# Side-chain substitutions in a minibinder against a nucleotidyl transferase domain

A phenylalanine projecting from a helix was the most distinctive residue of the binding site, which also included a leucine, a tyrosine and several acidic side chains. The target was a polymerase nucleotidyl transferase domain-containing protein from Pseudomonadota, and its partner was a minibinder of 65 residues. All structures and changes in binding were predicted by computer, and none was measured in the laboratory.

Target sequence: MLATLCPPMHPLIDQKRAEILGICRRHPVRRLEVFGSAARGWDFDPATSDADFLVEFAPESKRGLEAYFALKSDLEQLLQRPVDLVEPATLRNPYLLANVNSTREVVYAA

Starting binder sequence: NMSPEEVEEALRKVEGYARYYFPKIKSPSKVGRFEPRMLYLVREEFPEEEDLRRAERIVRSIARQ

The predicted pose of the binder on its target:
Amino acid sequence: MLATLCPPMHPLIDQKRAEILGICRRHPVRRLEVFGSAARGWDFDPATSDADFLVEFAPESKRGLEAYFALKSDLEQLLQRPVDLVEPATLRNPYLLANVNSTREVVYAA
Amino acid sequence: NMSPEEVEEALRKVEGYARYYFPKIKSPSKVGRFEPRMLYLVREEFPEEEDLRRAERIVRSIARQ
């Protein structure tokens, strides 16, 4: 058996890809990536872990505060846990960016 | 172009989101503090600088609580 897949994100996220796709199309989102423990899978605790995402809104999105929290709310309702949404443009600290980059994995891309 | 009523409604939403989320969002070491990210978001809501400065003051005031 060839293990051509990267280590999978946690099944709690991976098994909901179809629902996440629907959410991303409605907002709309160009790209959504998971990072941190949800992306690693092995150290994600279903009882306590947040789900962390990088988001790039589509060019036609109005973006801003309302769009951000609407997406956050939909994902929190779907995943039944706190969700942190981070726009890559706001990651100015190279150390934080390097940490995020080490685990980021695409969930949705338009 | 936002009407005065639309500006006031938008400012109330800024306050509501800030009061709701700042107590709930711990200082996350992985991605930085929430205050600068929320300040980034409000810039998209307020095309006029005067209104943006009002929104930013609300965010900063609540972040200090």
């Amino acid at each position: 058996m060839l293990a051509t897949l990267c280590p999978p994100m946690h099944p709690l996220i991976d098994q909901k890809r179809a629902e996440i796709l629907g959410i991303c199309r409605r907002h709309p989102v160009r790209r959504l990536e998971v990072f941190g423990s949800a992306a690693r899978g092995w150290d994600f605790d279903p009882a306590t872990s947040d789900a962390d995402f990088l988001v790039e809104f589509a060019p036609e999105s109005k973006r801003g505060l309302e769009a951000y929290f609407a997406l956050k709310s939909d994902l929190e309702q779907l995943l039944q846990r706190p969700v942190d949404l981070v726009e890559p443009a706001t990651l100015r600290n190279p150390y934080l960016l390097a940490n995020v980059n080490s685990t980021r994995e695409v969930v949705y891309a338009a | 172009n936002m009407s005065p009523e639309e500006v006031e409604e938008a400012l109330r939403k800024v306050e509501g989101y800030a009061r709701y989320y700042f107590p709930k969002i711990k200082s996350p070491s992985k991605v930085g503090r929430f205050e600068p990210r929320m300040l980034y978001l409000v810039r998209e809501e307020f095309p006029e600088e005067e209104d943006l400065r009002r929104a930013e003051r609300i965010v900063r005031s609540i972040a200090r609580q």

The starting binder met the target with two helices. On the first, V14 and Y17 rested against target L65, Y17 and Y21 met the phenylalanine, F69, and K13 paired with target E66. On the second, F34 also touched F69, L41 lay against target G64, L65 and Y68, and R37 reached the target strand bearing D84 and L85. Each step altered the best design so far, here called the parent sequence, and was judged against it.

## 1. A10L

The first step placed leucine at binder position 10 in the first helix, where alanine had made no consistent contact with the target. Predicted binding went up, and A10L was carried forward.

The leucine only grazed target L65. Elsewhere, binder Y21 gained a hydrogen bond to target E76, R33 a salt bridge to target D84, and R37 a contact with target Y68, while binder V31 and E44 lost their packing. The benefit may therefore have come from a resettling of the interface as much as from the added hydrophobic surface.

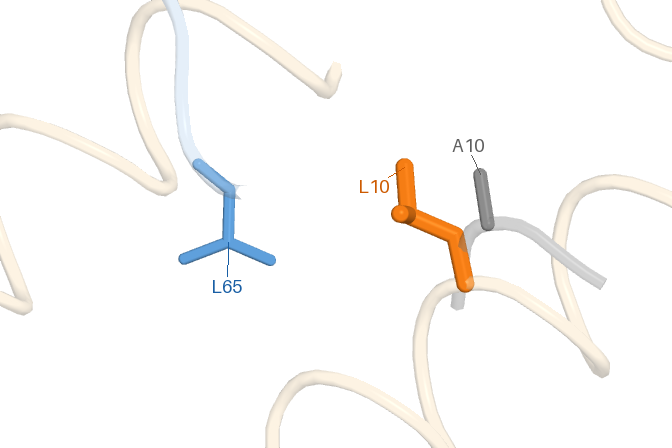
A10L beside target L65, with the old side chain in gray, the new one in orange and the target residue in blue. Throughout, dashed lines are the polar contacts of just the one model drawn; the text goes by what most predictions agree on, which may be fewer bonds.

## 2. E44Y

Binder E44, on the second helix and now without a stable partner, was changed to tyrosine. Were E44Y adopted, the target would be expected to be held far more weakly, so the parent sequence stood.

The variant could not be placed reliably on the target, leaving no contacts to explain the loss. One possibility was that the large ring did not fit at this edge of the interface.

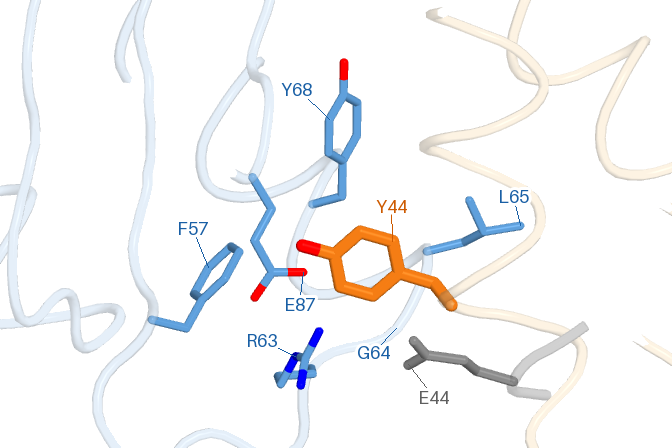
E44Y with target F57, R63, G64, L65, Y68 and E87.

## 3. Y17V

Valine replaced binder Y17, whose ring had lain across target L65 and F69. In this binder, Y17V sharply reduced predicted binding and was discarded.

No dependable model of the complex emerged. A short, branched side chain probably could not reach from the first helix to F69, and valine is also a relatively poor helix former.

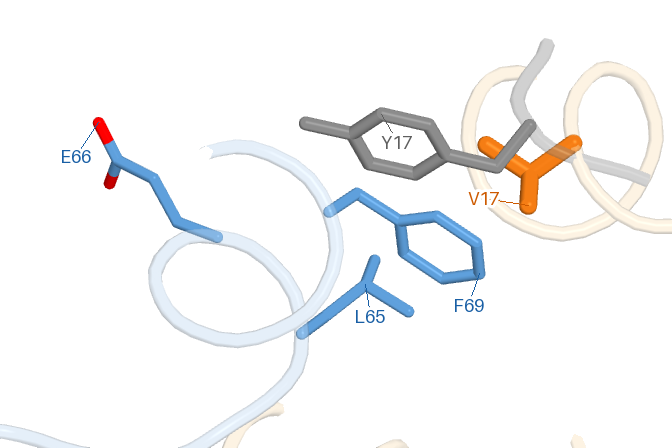
Y17V with target L65, E66 and F69.

## 4. L10I+P36R

This step changed both binder L10, which had brushed target L65, and P36, a second-helix residue with no lasting target contact. According to the structural model, L10I+P36R increased binding, and both substitutions entered the parent sequence.

I10 touched L65 as lightly as leucine had, and R36 found no regular partner. The only new feature, the approach of binder E44 to the similarly charged target E87, did not explain a gain. Removing a proline may have steadied the helix, but neither substitution was tested alone.

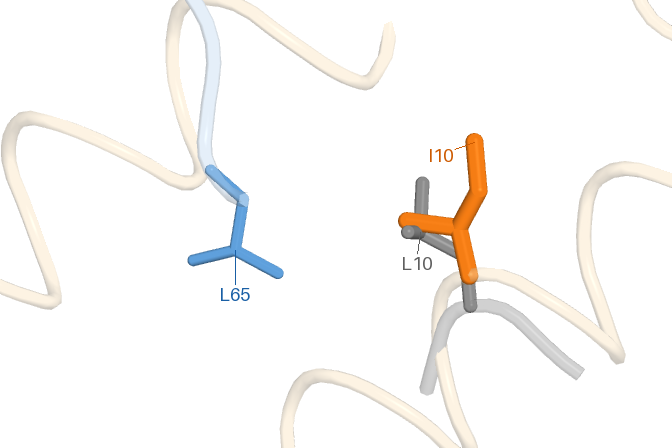
L10I beside target L65.

## 5. R37K

Lysine was substituted for binder R37, which by then leaned on target Y68 and formed hydrogen bonds with T90 and the L85 backbone. The binder carrying R37K roughly matched the parent sequence in predicted binding and was not retained.

Lysine preserved the Y68 contact and the backbone bond but lost the bond to T90. That bond thus appeared dispensable, provided a flexible donor still reached the target backbone.

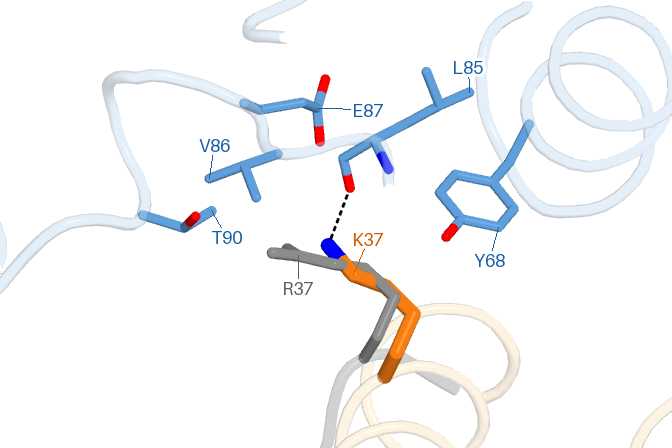
R37K with target Y68, L85, V86, E87 and T90.

## 6. Y21T

Binder Y21 on the first helix, which had packed against target F69 and K72 and hydrogen-bonded to E76, became threonine. The predicted outcome was a loss of affinity, and tyrosine was kept.

T21 made only glancing contact with F69 and K72, and the bond to E76 was gone. The smaller side chain presumably left this part of the target helix poorly covered.

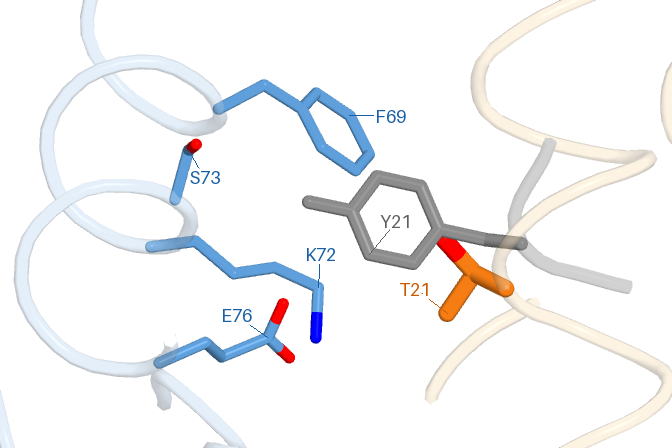
Y21T with target F69, K72, S73 and E76.

## 7. R37Y

Binder R37, with its contacts to target Y68, L85 and T90, was next exchanged for tyrosine. Computed binding went down, and the parent sequence was unchanged.

The ring rested on T90 but lost both hydrogen bonds and the Y68 contact. A new salt bridge from binder K30 to target D52 and packing of binder L41 on target G64 did not make up the difference. A rigid ring seemed ill suited to presenting a donor to the target backbone here.

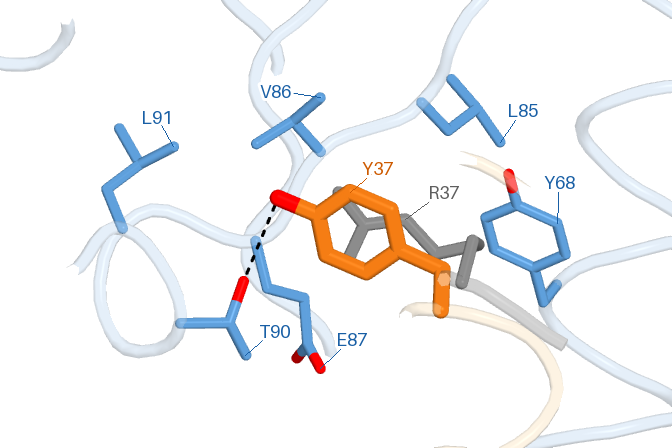
R37Y with target Y68, L85, V86, E87, T90 and L91.

## 8. R37Q

Glutamine then replaced the same arginine, which still lay on target Y68 and bonded to L85 and T90. With R37Q adopted, the target was expected to be held more tightly, and this variant became the parent sequence.

Q37 packed against target Y68 and E87 and hydrogen-bonded to both the backbone and the side chain of E87. Three further contacts appeared: a hydrogen bond from binder Y17 to target E66, a salt bridge from K30 to target D52, and packing of R33 on target V86. An amide can both donate and accept hydrogen bonds, and its shorter reach may have let the second helix seat more closely.

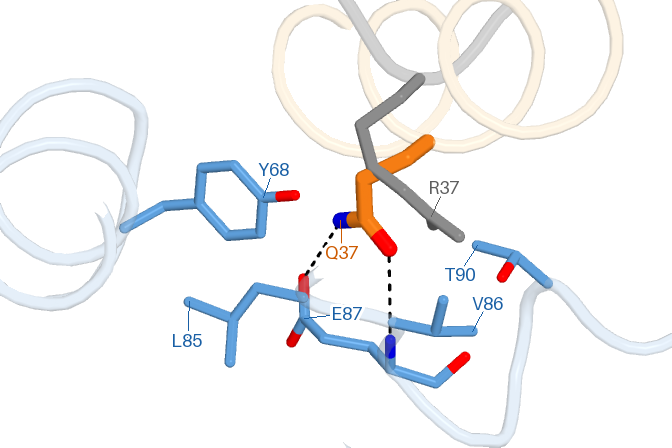
R37Q with target Y68, L85, V86, E87 and T90.

## 9. Y17M+Q37V

Methionine replaced binder Y17, the partner of target L65, E66 and F69, while valine replaced binder Q37, the partner of target Y68 and E87. In this binder, the pair greatly reduced modelled binding and was set aside.

The position of the variant on the target was uncertain. Valine could not supply the amide's hydrogen bonds, and methionine lacked the ring and hydroxyl of tyrosine, but the loss could not be apportioned between them.

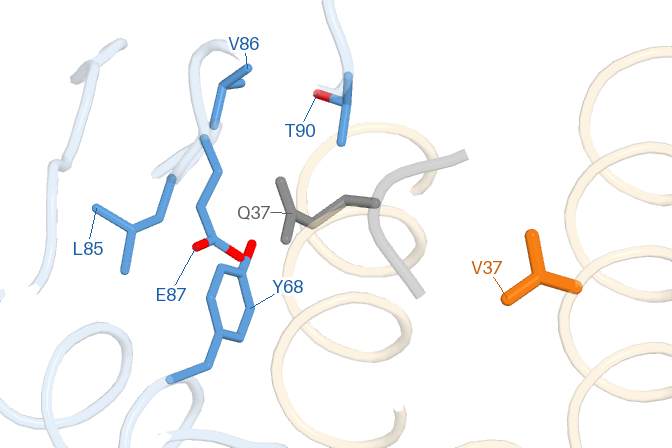
Q37V, with the variant laid onto the pose of the earlier design, beside target Y68, L85, V86, E87 and T90.

## 10. K13N

Binder K13, which had lain against target E66 and formed a salt bridge with it, was changed to asparagine. The structural model indicated that K13N left binding essentially unaffected, and lysine stayed.

N13 hydrogen-bonded to E66, and binder Y17 gained packing against the same glutamate. These neutral contacts apparently compensated for the lost charge pair.

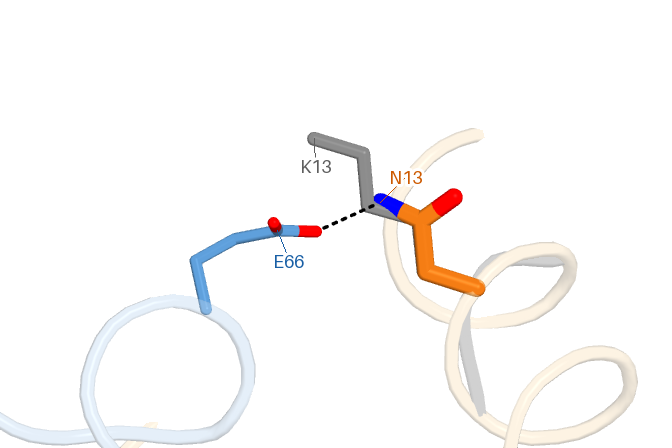
K13N beside target E66.

## 11. E44H

Histidine took the place of binder E44, which in the current parent sequence formed a salt bridge with target R63. The resulting binder was predicted to perform about as well as its parent and was not taken further.

H44 had no persistent target contact, suggesting that the salt bridge contributed little. The contacts did not reveal why histidine was tolerated when the larger tyrosine, in an earlier parent, had not been.

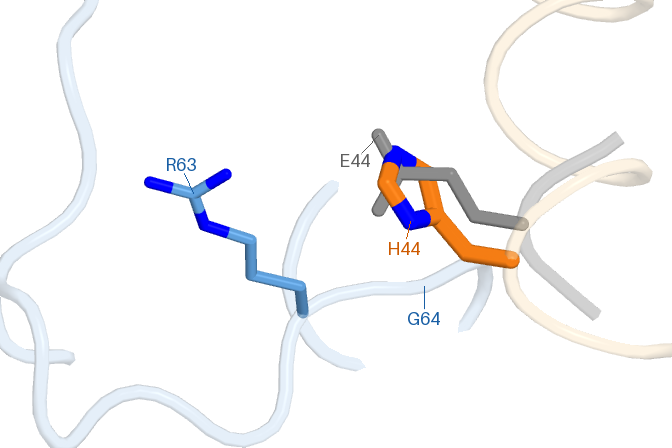
E44H with target R63 and G64.

## 12. F34L

Binder F34, which met target F69 from the second helix, was replaced by leucine. The prediction was no appreciable change in affinity, and phenylalanine remained.

Leucine still packed against F69, although the hydrogen bond between binder Y17 and target E66 disappeared. Hydrophobic contact seemed to be sufficient at this position without a second aromatic ring.

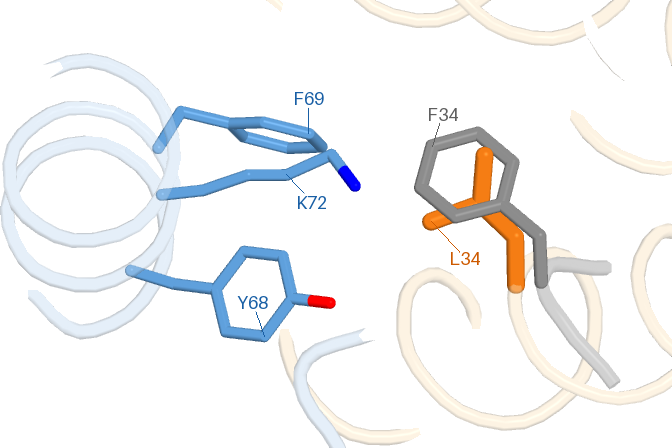
F34L with target Y68, F69 and K72.

## 13. Y17R

Arginine was introduced at binder Y17, which had covered target L65 and F69 and bonded to E66. Predicted binding stayed about level, so the parent sequence kept its tyrosine.

Of those contacts, R17 retained only the one with F69. Set beside the valine result, this suggested that reaching F69 mattered more than aromaticity, since arginine can pack through its long chain and flat guanidinium group.

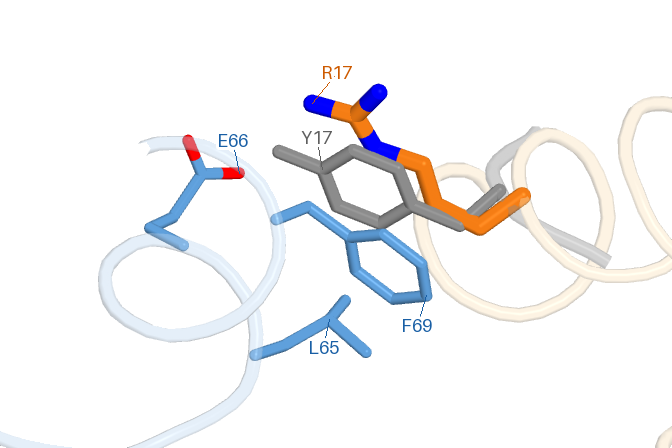
Y17R with target L65, E66 and F69.

## 14. Y40W

Binder Y40, lying against target E87, A89 and T90 from the second helix, was enlarged to tryptophan. Had Y40W been adopted, the target would have been held about equally tightly in the model, and the substitution was left out.

W40 kept A89 and T90 but no longer touched E87. Either ring appeared able to cover this surface, with no benefit from the extra bulk.

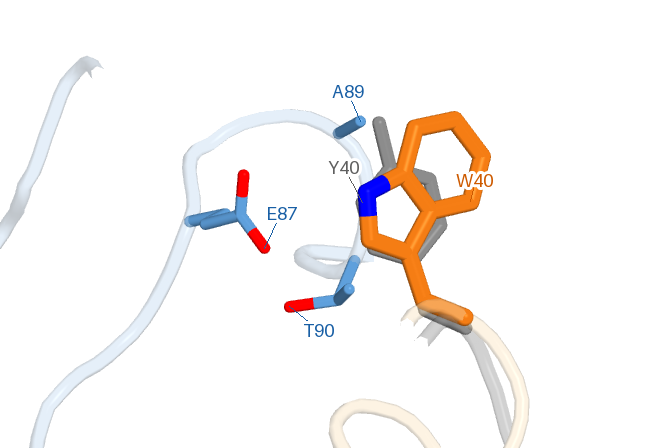
Y40W with target E87, A89 and T90.

## 15. Y17W+K30R

Tryptophan replaced binder Y17, in contact with target L65, E66 and F69, and arginine replaced binder K30, which formed salt bridges from the second helix to target D50, D52 and D84. According to the model, the pair left binding much as it was, and neither substitution was kept.

W17 packed against all three partners of the tyrosine, and R30 maintained the same salt bridges. Each probably preserved the chemistry its position needed, although opposing effects could not be excluded.

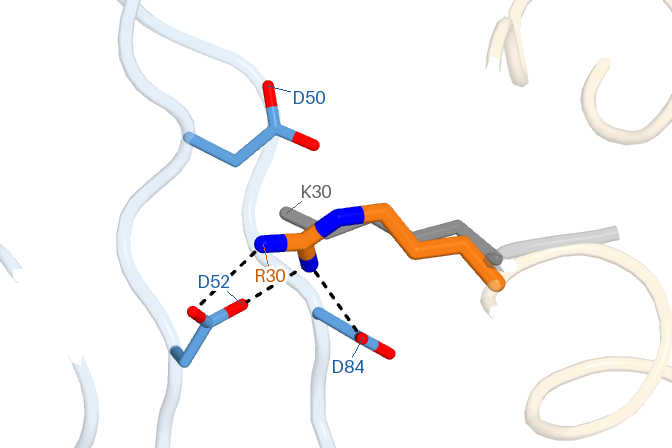
K30R with target D50, D52 and D84.

## 16. S29R

Binder S29, early in the second helix and without a regular target contact, became arginine. This variant ranked level with the parent sequence in computed binding and was not carried forward.

R29 likewise did not engage the target. An added positive charge seemed to offer nothing when it did not reach the aspartates, even directly next to binder K30.

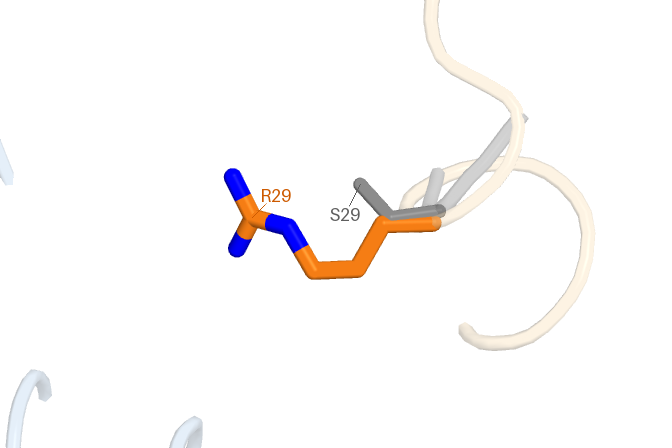
S29R, with no target residue close enough to be drawn.

## The resulting design and the preferences of the site

The best design of the series was that of step 8, which differed from the start by A10I+P36R+R37Q. Its predicted binding was far better than that of the starting binder, and its interface was modelled with confidence.

Final binder sequence: NMSPEEVEEILRKVEGYARYYFPKIKSPSKVGRFERQMLYLVREEFPEEEDLRRAERIVRSIARQ

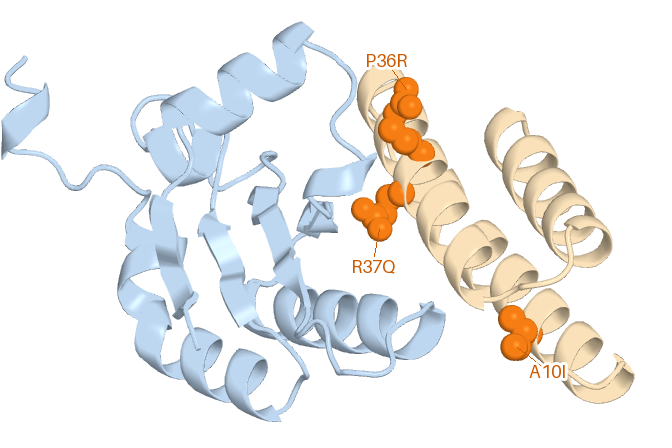
The whole final complex, with the target in pale blue, the binder in pale orange and the side chains that differ from the start as orange spheres.

The predictions favored a binder that covered target L65, Y68 and F69 with substantial nonpolar surface. Binder Y17, Y21, F34 and M38 surrounded F69, while V14, L41 and E45 met L65, the last also bonding to its backbone. Position 17 called for a long or broad side chain, with tyrosine, arginine and, in a paired substitution, tryptophan all serving. Position 21 favored tyrosine over threonine, and position 34 accepted phenylalanine or leucine. Positions 14, 38, 41 and 45 were never varied, so their roles were inferred from contacts alone.

On the polar side of the site, the predictions favored a side chain at binder position 37 that could hydrogen-bond to the target backbone, with glutamine the best of those tried. Positive residues at 30 and 33 faced the target's cluster of aspartates, and either tyrosine or tryptophan at 40 covered target A89 and T90. A hydrophobic residue larger than alanine was preferred at 10, whereas the salt bridges from 13 and 44 were each replaceable. The models argued against short side chains at 17 and 21, tyrosine at 37 or 44, and the combination of methionine at 17 with valine at 37.